The target is dimethyladenosine transferase from Nocardiopsaceae.

Target sequence, possibly a single domain: MAKHQVSRSVVIDAPAERIFRIVSDPRRHHEFDGSGTVQQARGPGERLGPGSTFGMDMRMGLSYRTANRVVEYEENRLIAWRHVGPHIWRWRLEPLEDGTTRVTETFDYSRGTLFYVLVGYPARNARGIERTLPRLKRLAEEGTPDKDTSEGSE

Starting binder: MTEEEKKEQLEIDRSMTLFLKVQFGGSKSKELHSLMDKMEAAVNNEDLATFEKHFIKAVAVAKALEAQQ

Predicted structure:
Amino acid sequence: MAKHQVSRSVVIDAPAERIFRIVSDPRRHHEFDGSGTVQQARGPGERLGPGSTFGMDMRMGLSYRTANRVVEYEENRLIAWRHVGPHIWRWRLEPLEDGTTRVTETFDYSRGTLFYVLVGYPARNARGIERTLPRLKRLAEEGTPDKDTSEGSE
Amino acid sequence: MTEEEKKEQLEIDRSMTLFLKVQFGGSKSKELHSLMDKMEAAVNNEDLATFEKHFIKAVAVAKALEAQQ
Repeated sequence: MAKHQVSRSVVIDAPAERIFRIVSDPRRHHEFDGSGTVQQARGPGERLGPGSTFGMDMRMGLSYRTANRVVEYEENRLIAWRHVGPHIWRWRLEPLEDGTTRVTETFDYSRGTLFYVLVGYPARNARGIERTLPRLKRLAEEGTPDKDTSEGSE
Repeated sequence: MTEEEKKEQLEIDRSMTLFLKVQFGGSKSKELHSLMDKMEAAVNNEDLATFEKHFIKAVAVAKALEAQQ
């Protein structure tokens, strides 16, 4: 099975519901983003549901703005979105027997594979995910108080 | 290639064209903008071969631009 995707997992000592609340809130993405491209969510900051859209200010050398749509959703278990490009970002949360949660972030480039491979996105995004997951683990395990952490993530 | 496969490839090609235009819309590269316009025209004409030709060139230009940043 040749899946054109990059996935990494971490086990987080928190209920899936707590982790999902963080991941499904675009305002919180800058708090754990390891890619260095996520600048700021736009809009009222409502948590995402099936079919939700959200904007994100991005920078990768050039500044640009995405309009994202949730395309896969299972409450507390799965959320995925895309913008106009054919790739999908996916989060899967799997509760474990001991009360922890296995969290998997996936960059799915099975549509448009040639471009992503040629520009090196699988390797770049693998490194981004590897930096993201430990930050999310720390954030979720600290019982995430109602705080605005630094907006200076770039 | 089946009709369904062609439809899927055109959808991918259109999505990729829009993706490049969003990400590189602020680029000063006239060559990249011209290639993206040619990619769009190829999709509108359902011309997979012409799209691929311009797409490969656009990727090379985009990689060079990204390396400068």

Every structure and binding outcome here is computed, and none is measured.

Q: The first step is E66L, in binder helix 3, where Glu66 forms a salt bridge with target Arg124. Does predicted binding match, exceed or fall short of the starting design's?

A: It exceeds it, and this variant becomes the running best. Leu66 rests against target Met60 and Tyr121, while binder Lys63 loses its contacts with target Leu118. Covering a hydrophobic patch seems worth more here than the salt bridge.

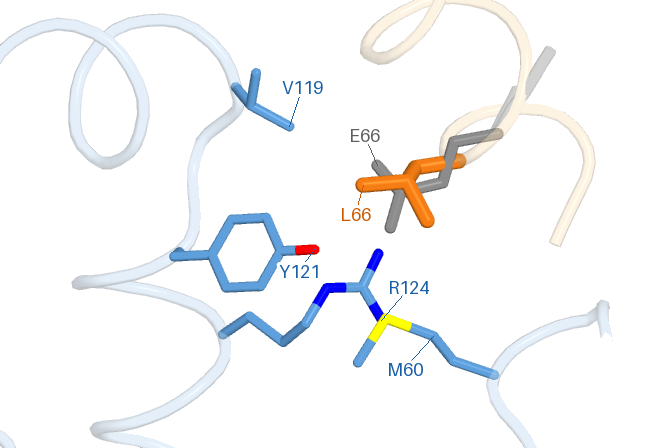
E66L is shown with the old side chain gray, the new one orange, and target Met60, Val119, Tyr121 and Arg124 blue. Each close-up shows one of several predicted models, with close polar atoms joined by dashes; the text counts only contacts that most of the models share.

Q: Q23V replaces Gln23 of binder helix 1, which touches target Tyr64. Would you expect tighter or looser binding than the running best?

A: Looser, the prediction says, so Gln23 stays. The variant cannot be placed reliably on the target, leaving no contacts to interpret. Valine may lack the reach or polar tip that this position needs.

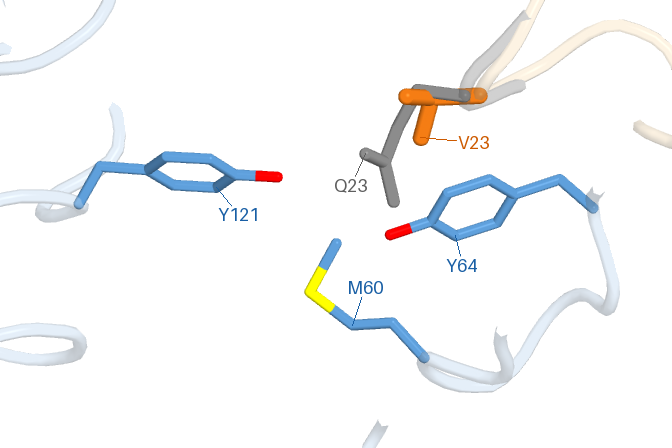
Q23V is shown with target Met60, Tyr64 and Tyr121.

Q: Ser15, in binder helix 1, touches target Pro86 and hydrogen-bonds to the backbone of target Val84. Is the S15E variant a stronger binder?

A: Yes, it is predicted to be stronger, and S15E joins E66L in the running best. Glu15 forms salt bridges with target Arg82 and Arg111 and lies against Gly85 and Pro86, while binder Lys63 gains contact with target Val119. Pairing with two arginines probably more than repays the lost hydrogen bond.

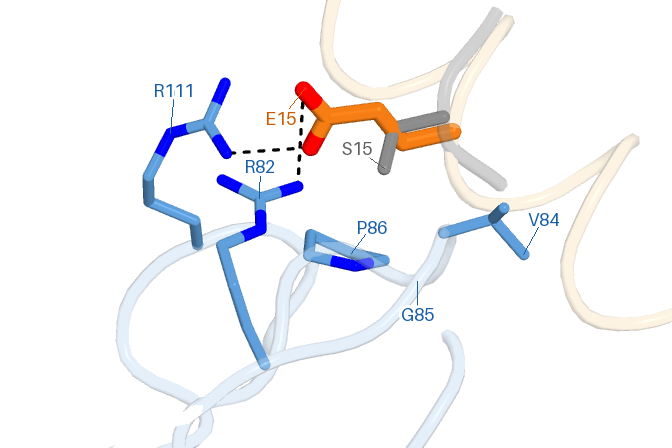
S15E is shown with target Arg82, Val84, Gly85, Pro86 and Arg111.

Q: Binder Gln23 touches target Tyr64, and the binder's terminal Gln69 touches target Met60 and Gly61, hydrogen-bonding to the latter's backbone. Which way, if any, does Q23W+Q69W move predicted binding?

A: Downward, and neither edit is kept. Trp23 meets target Met60, Tyr64 and Phe115 and hydrogen-bonds to the Met60 backbone, while Trp69 touches only Gly61. Binder Phe24 and Lys63 gain contacts, but binder Phe19 loses target Phe115 and binder Leu66 loses target Met60. The large rings may disturb existing packing, though neither can be blamed alone.

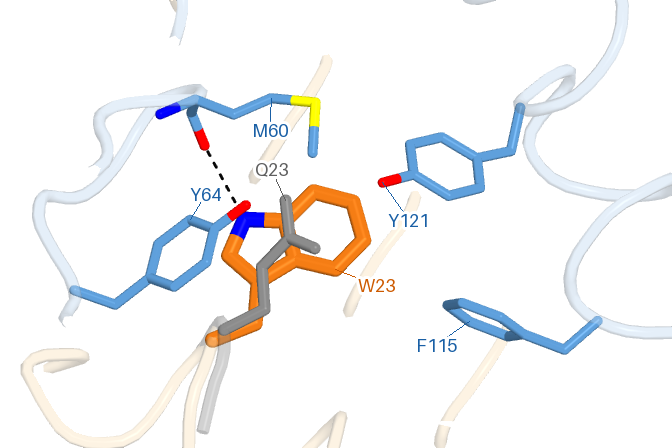
Q23W is shown with target Met60, Tyr64, Phe115 and Tyr121.

Q: V22W+Q69W pairs the same terminal edit with a change at binder Val22, which touches target Val84 from helix 1. Does predicted binding match, exceed or fall short of the running best's?

A: It falls far short, and both edits are dropped. Trp22 reaches target Tyr64, Thr66, His83 and Val84 and hydrogen-bonds to the Arg65 backbone, while Trp69 meets target Met60, Gly61 and Leu62. Binder Phe19 trades target His83 for Val84, and binder Gln23 loses target Tyr64. Crowding is a plausible cause: added contacts need not mean a better fit.

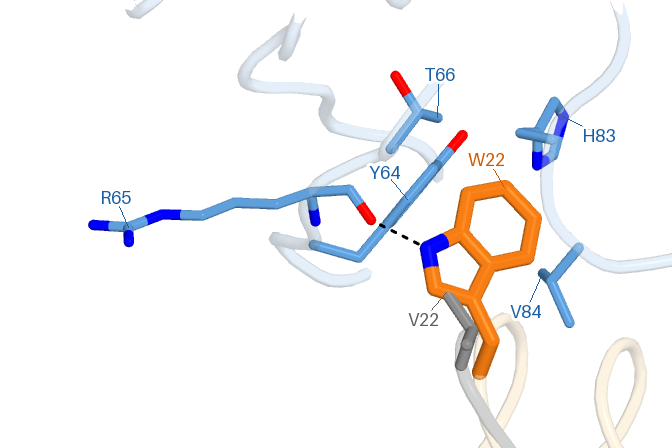
V22W is shown with target Tyr64, Arg65, Thr66, His83 and Val84.

Q: E15Y replaces the binder glutamate that pairs with target Arg82 and Arg111. Would you say the variant binds more tightly or more loosely?

A: Far more loosely, by prediction, so Glu15 stays. No dependable bound arrangement emerges. Tyrosine is neutral and bulky, so it probably forfeits both salt bridges and may also fit poorly.

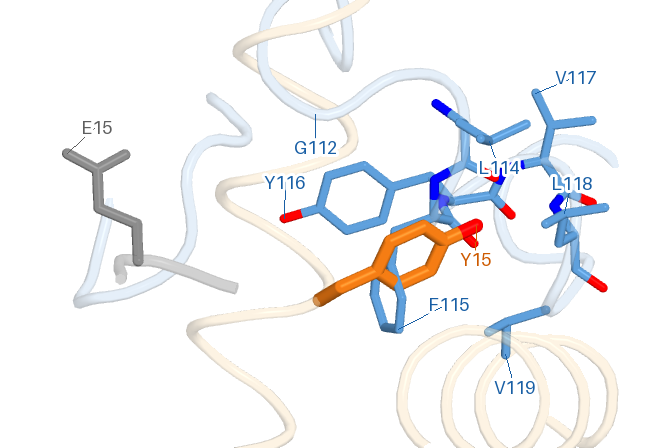
E15Y is laid onto the earlier design's pose, with target Gly112 and Leu114 through Val119 drawn.

Q: Q23V returns, this time with Glu15 in place and binder Gln23 still touching target Tyr64. Is this variant a stronger binder?

A: No, it is predicted to be far weaker and is set aside. Val23 still touches Tyr64, so that contact does not explain the drop. In the starting design Gln23 also hydrogen-bonds to target Tyr121, hinting at a role that valine's side chain cannot fill.

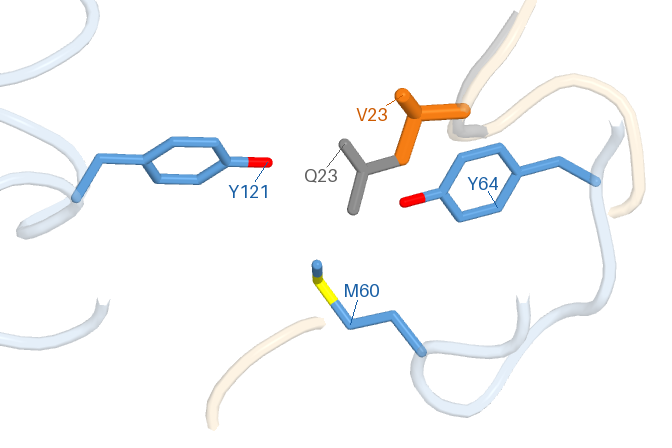
Q23V is shown beside target Met60, Tyr64 and Tyr121.

Q: Met16, in binder helix 1, lies against target Pro86 and Phe115. For M16Y, what is the direction of any change in binding?

A: Downward: modelled binding deteriorates, and the edit is dropped. Tyr16 keeps both partners and adds target Gly112, with a hydrogen bond to its backbone. A large, rigid ring may suit this space less well than an aliphatic side chain.

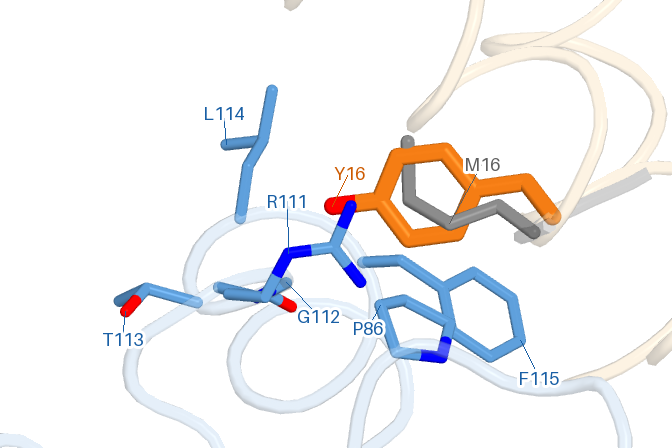
M16Y is shown with target Pro86 and Arg111 through Phe115.

Q: E15K puts lysine where binder Glu15 bridges target Arg82 and Arg111. Does the variant retain, exceed or fall short of the running best's predicted binding?

A: It falls far short, and Glu15 remains. The variant's position on the target is uncertain, but a positive charge would likely be repelled by both arginines. With serine and tyrosine also trailing glutamate, negative charge appears to be what matters.

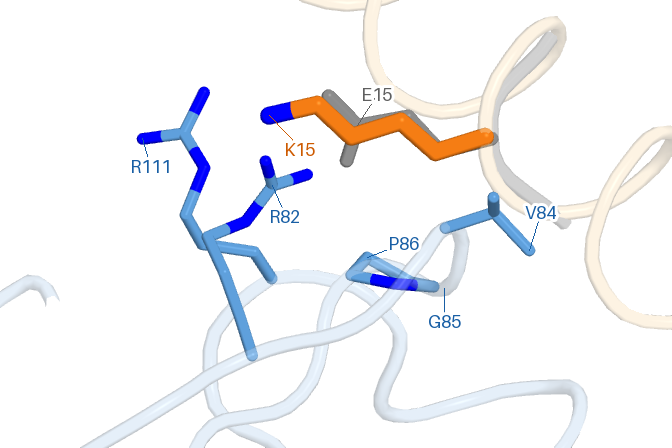
E15K is shown with target Arg82, Val84, Gly85, Pro86 and Arg111.

Q: V22L lengthens binder Val22, which touches target Val84. Could you tell me whether binding tightens or loosens?

A: Neither; it is predicted to bind about as well, and the running best keeps Val22. Leu22 touches target Tyr64 instead, and binder Lys63 loses target Val119. One modest hydrophobic contact seems to substitute for another.

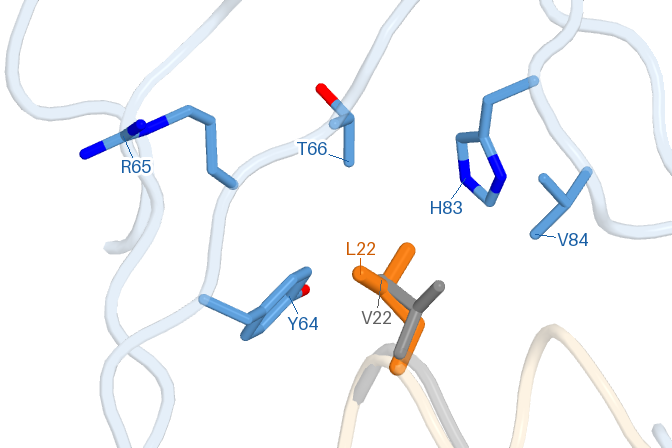
V22L is shown with target Tyr64, Arg65, Thr66, His83 and Val84.

Q: Lys63, in binder helix 3, rests against target Val119. Is the K63M variant a stronger binder?

A: No, its computed binding is far weaker, so Lys63 stays. Met63 touches the same valine, leaving the result unexplained by contacts. Lysine's charge may matter, for the binder's own helix or for its surroundings.

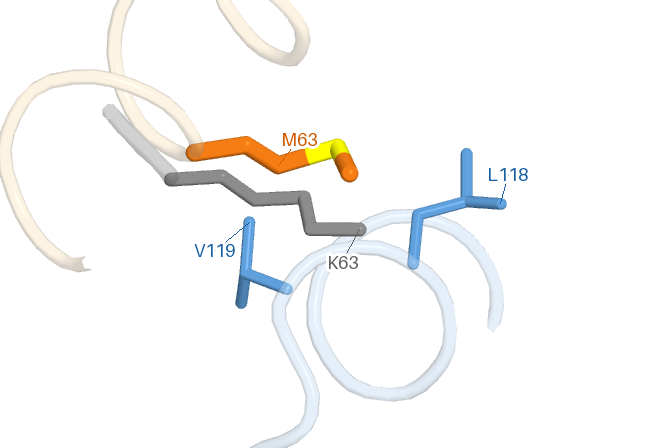
K63M is shown with target Leu118 and Val119.

Q: Leu18, in binder helix 1, touches target Val84. In which direction, if any, does L18V shift binding?

A: Downward in the prediction, so Leu18 is retained. Val18 still reaches Val84. Being shorter and less inclined to form a helix, valine may make that contact less effectively.

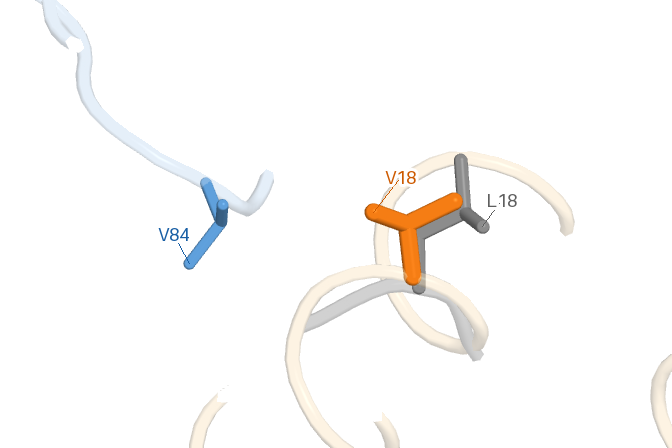
L18V is shown with target Val84.

Q: K63Y+L66D changes binder Lys63, which touches target Val119, and binder Leu66, which touches target Met60 and Tyr121. Does predicted binding match, exceed or fall short of the running best's?

A: It falls far short, and neither edit is carried forward. The complex is too uncertain to read. Aspartate would put a charge against a hydrophobic patch, and tyrosine removes the lysine favored earlier, so either or both may be responsible.

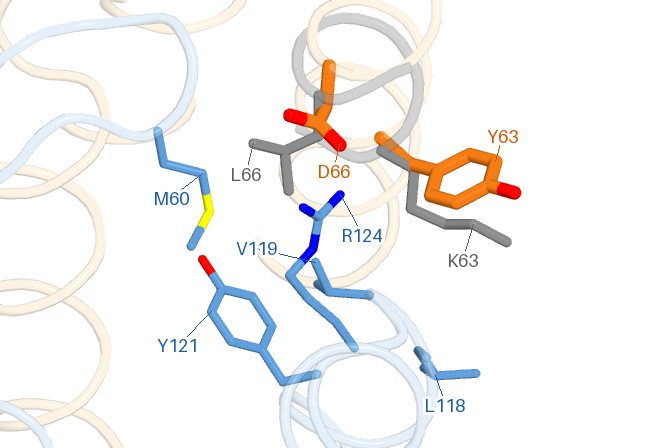
K63Y+L66D is laid onto the earlier design's pose, with target Met60, Leu118, Val119, Tyr121 and Arg124 drawn.

Q: M16I replaces binder Met16, which lies against target Pro86 and Phe115. Would you expect the variant to bind more tightly or more loosely?

A: Far more tightly, by prediction, and M16I enters the running best. Ile16 touches the same two residues, so new partners do not explain the gain. Compact isoleucine may fit more snugly than tyrosine and give up less freedom on binding than flexible methionine.

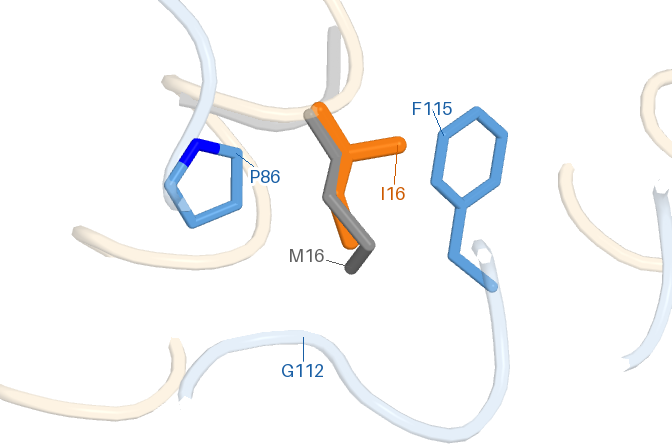
M16I is shown with target Pro86, Gly112 and Phe115.

Q: Val59, in binder helix 3, meets target Phe115, Leu118 and Val119. Is the V59M variant a stronger binder?

A: No, it is modelled as far weaker, and the edit is discarded. Met59 keeps Phe115 and Leu118 but loses Val119, while binder Phe55 gains target Leu114 and Leu118. The longer side chain may change how the binder and target helices sit together.

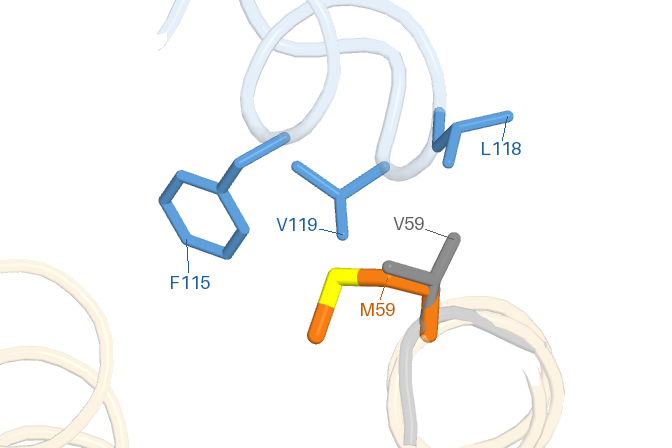
V59M is shown with target Phe115, Leu118 and Val119.

Q: F55M+V59A changes two residues of binder helix 3: Phe55, touching target Phe115, and Val59, touching target Phe115, Leu118 and Val119. Which way, if any, does binding move?

A: Upward: predicted binding improves, and both edits are kept. Met55 meets target Leu114 and Phe115, and Ala59 meets Phe115 and Leu118. Binder Ile12, Val22 and Ile56 gain contact with target Pro86, Val84 and Leu118, respectively. Less bulk may let the binder settle closer, though this step isolates neither edit.

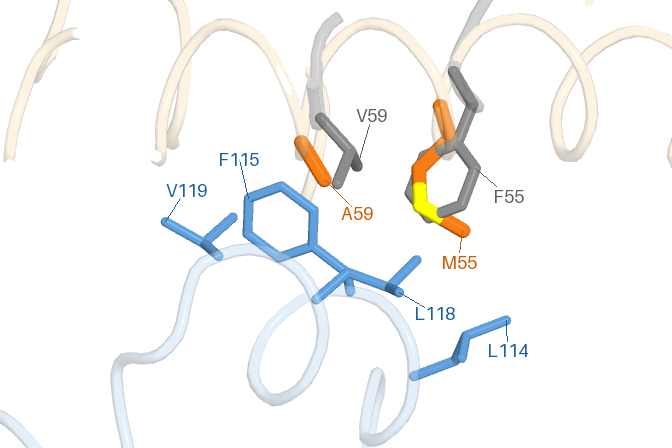
F55M+V59A is shown with target Leu114, Phe115, Leu118 and Val119.

The overall best carries S15E+M16I+F55M+V59A+E66L. It has a confidently modelled interface and is predicted to bind far better than the starting design.

Final binder: MTEEEKKEQLEIDREITLFLKVQFGGSKSKELHSLMDKMEAAVNNEDLATFEKHMIKAAAVAKALLAQQ

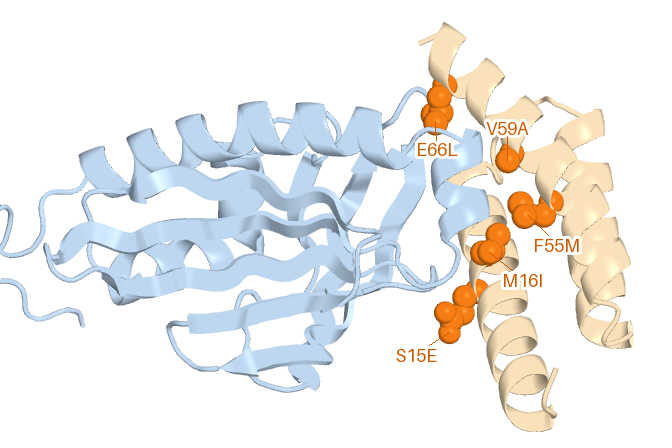
The final complex shows the target in pale blue and the binder in pale orange, with side chains that differ from the start as orange spheres.

Against this target, the predictions favor a largely hydrophobic face on two helices, with acidic residues beside it. On binder helix 1, they favor glutamate at 15, facing target Arg82 and Arg111, and compact isoleucine at 16, against target Pro86 and Phe115. Binder Leu18 and Gln23 both fare better than valine, while position 22 accepts valine or leucine. Binder Phe19 lies among the target's histidine and aromatic rings, and binder Glu8 pairs with target Arg111, though no edit tests either.

On binder helix 3, the predictions favor the slimmer pair of Met55 and Ala59 against target Leu114, Phe115 and Leu118, lysine at 63, and leucine at 66 over target Met60 and Tyr121. They disfavor losing the negative charge at binder position 15, tyrosine at 16, methionine at 59 or 63, the K63Y+L66D pair, and tryptophan at 22 or 23 together with tryptophan at 69.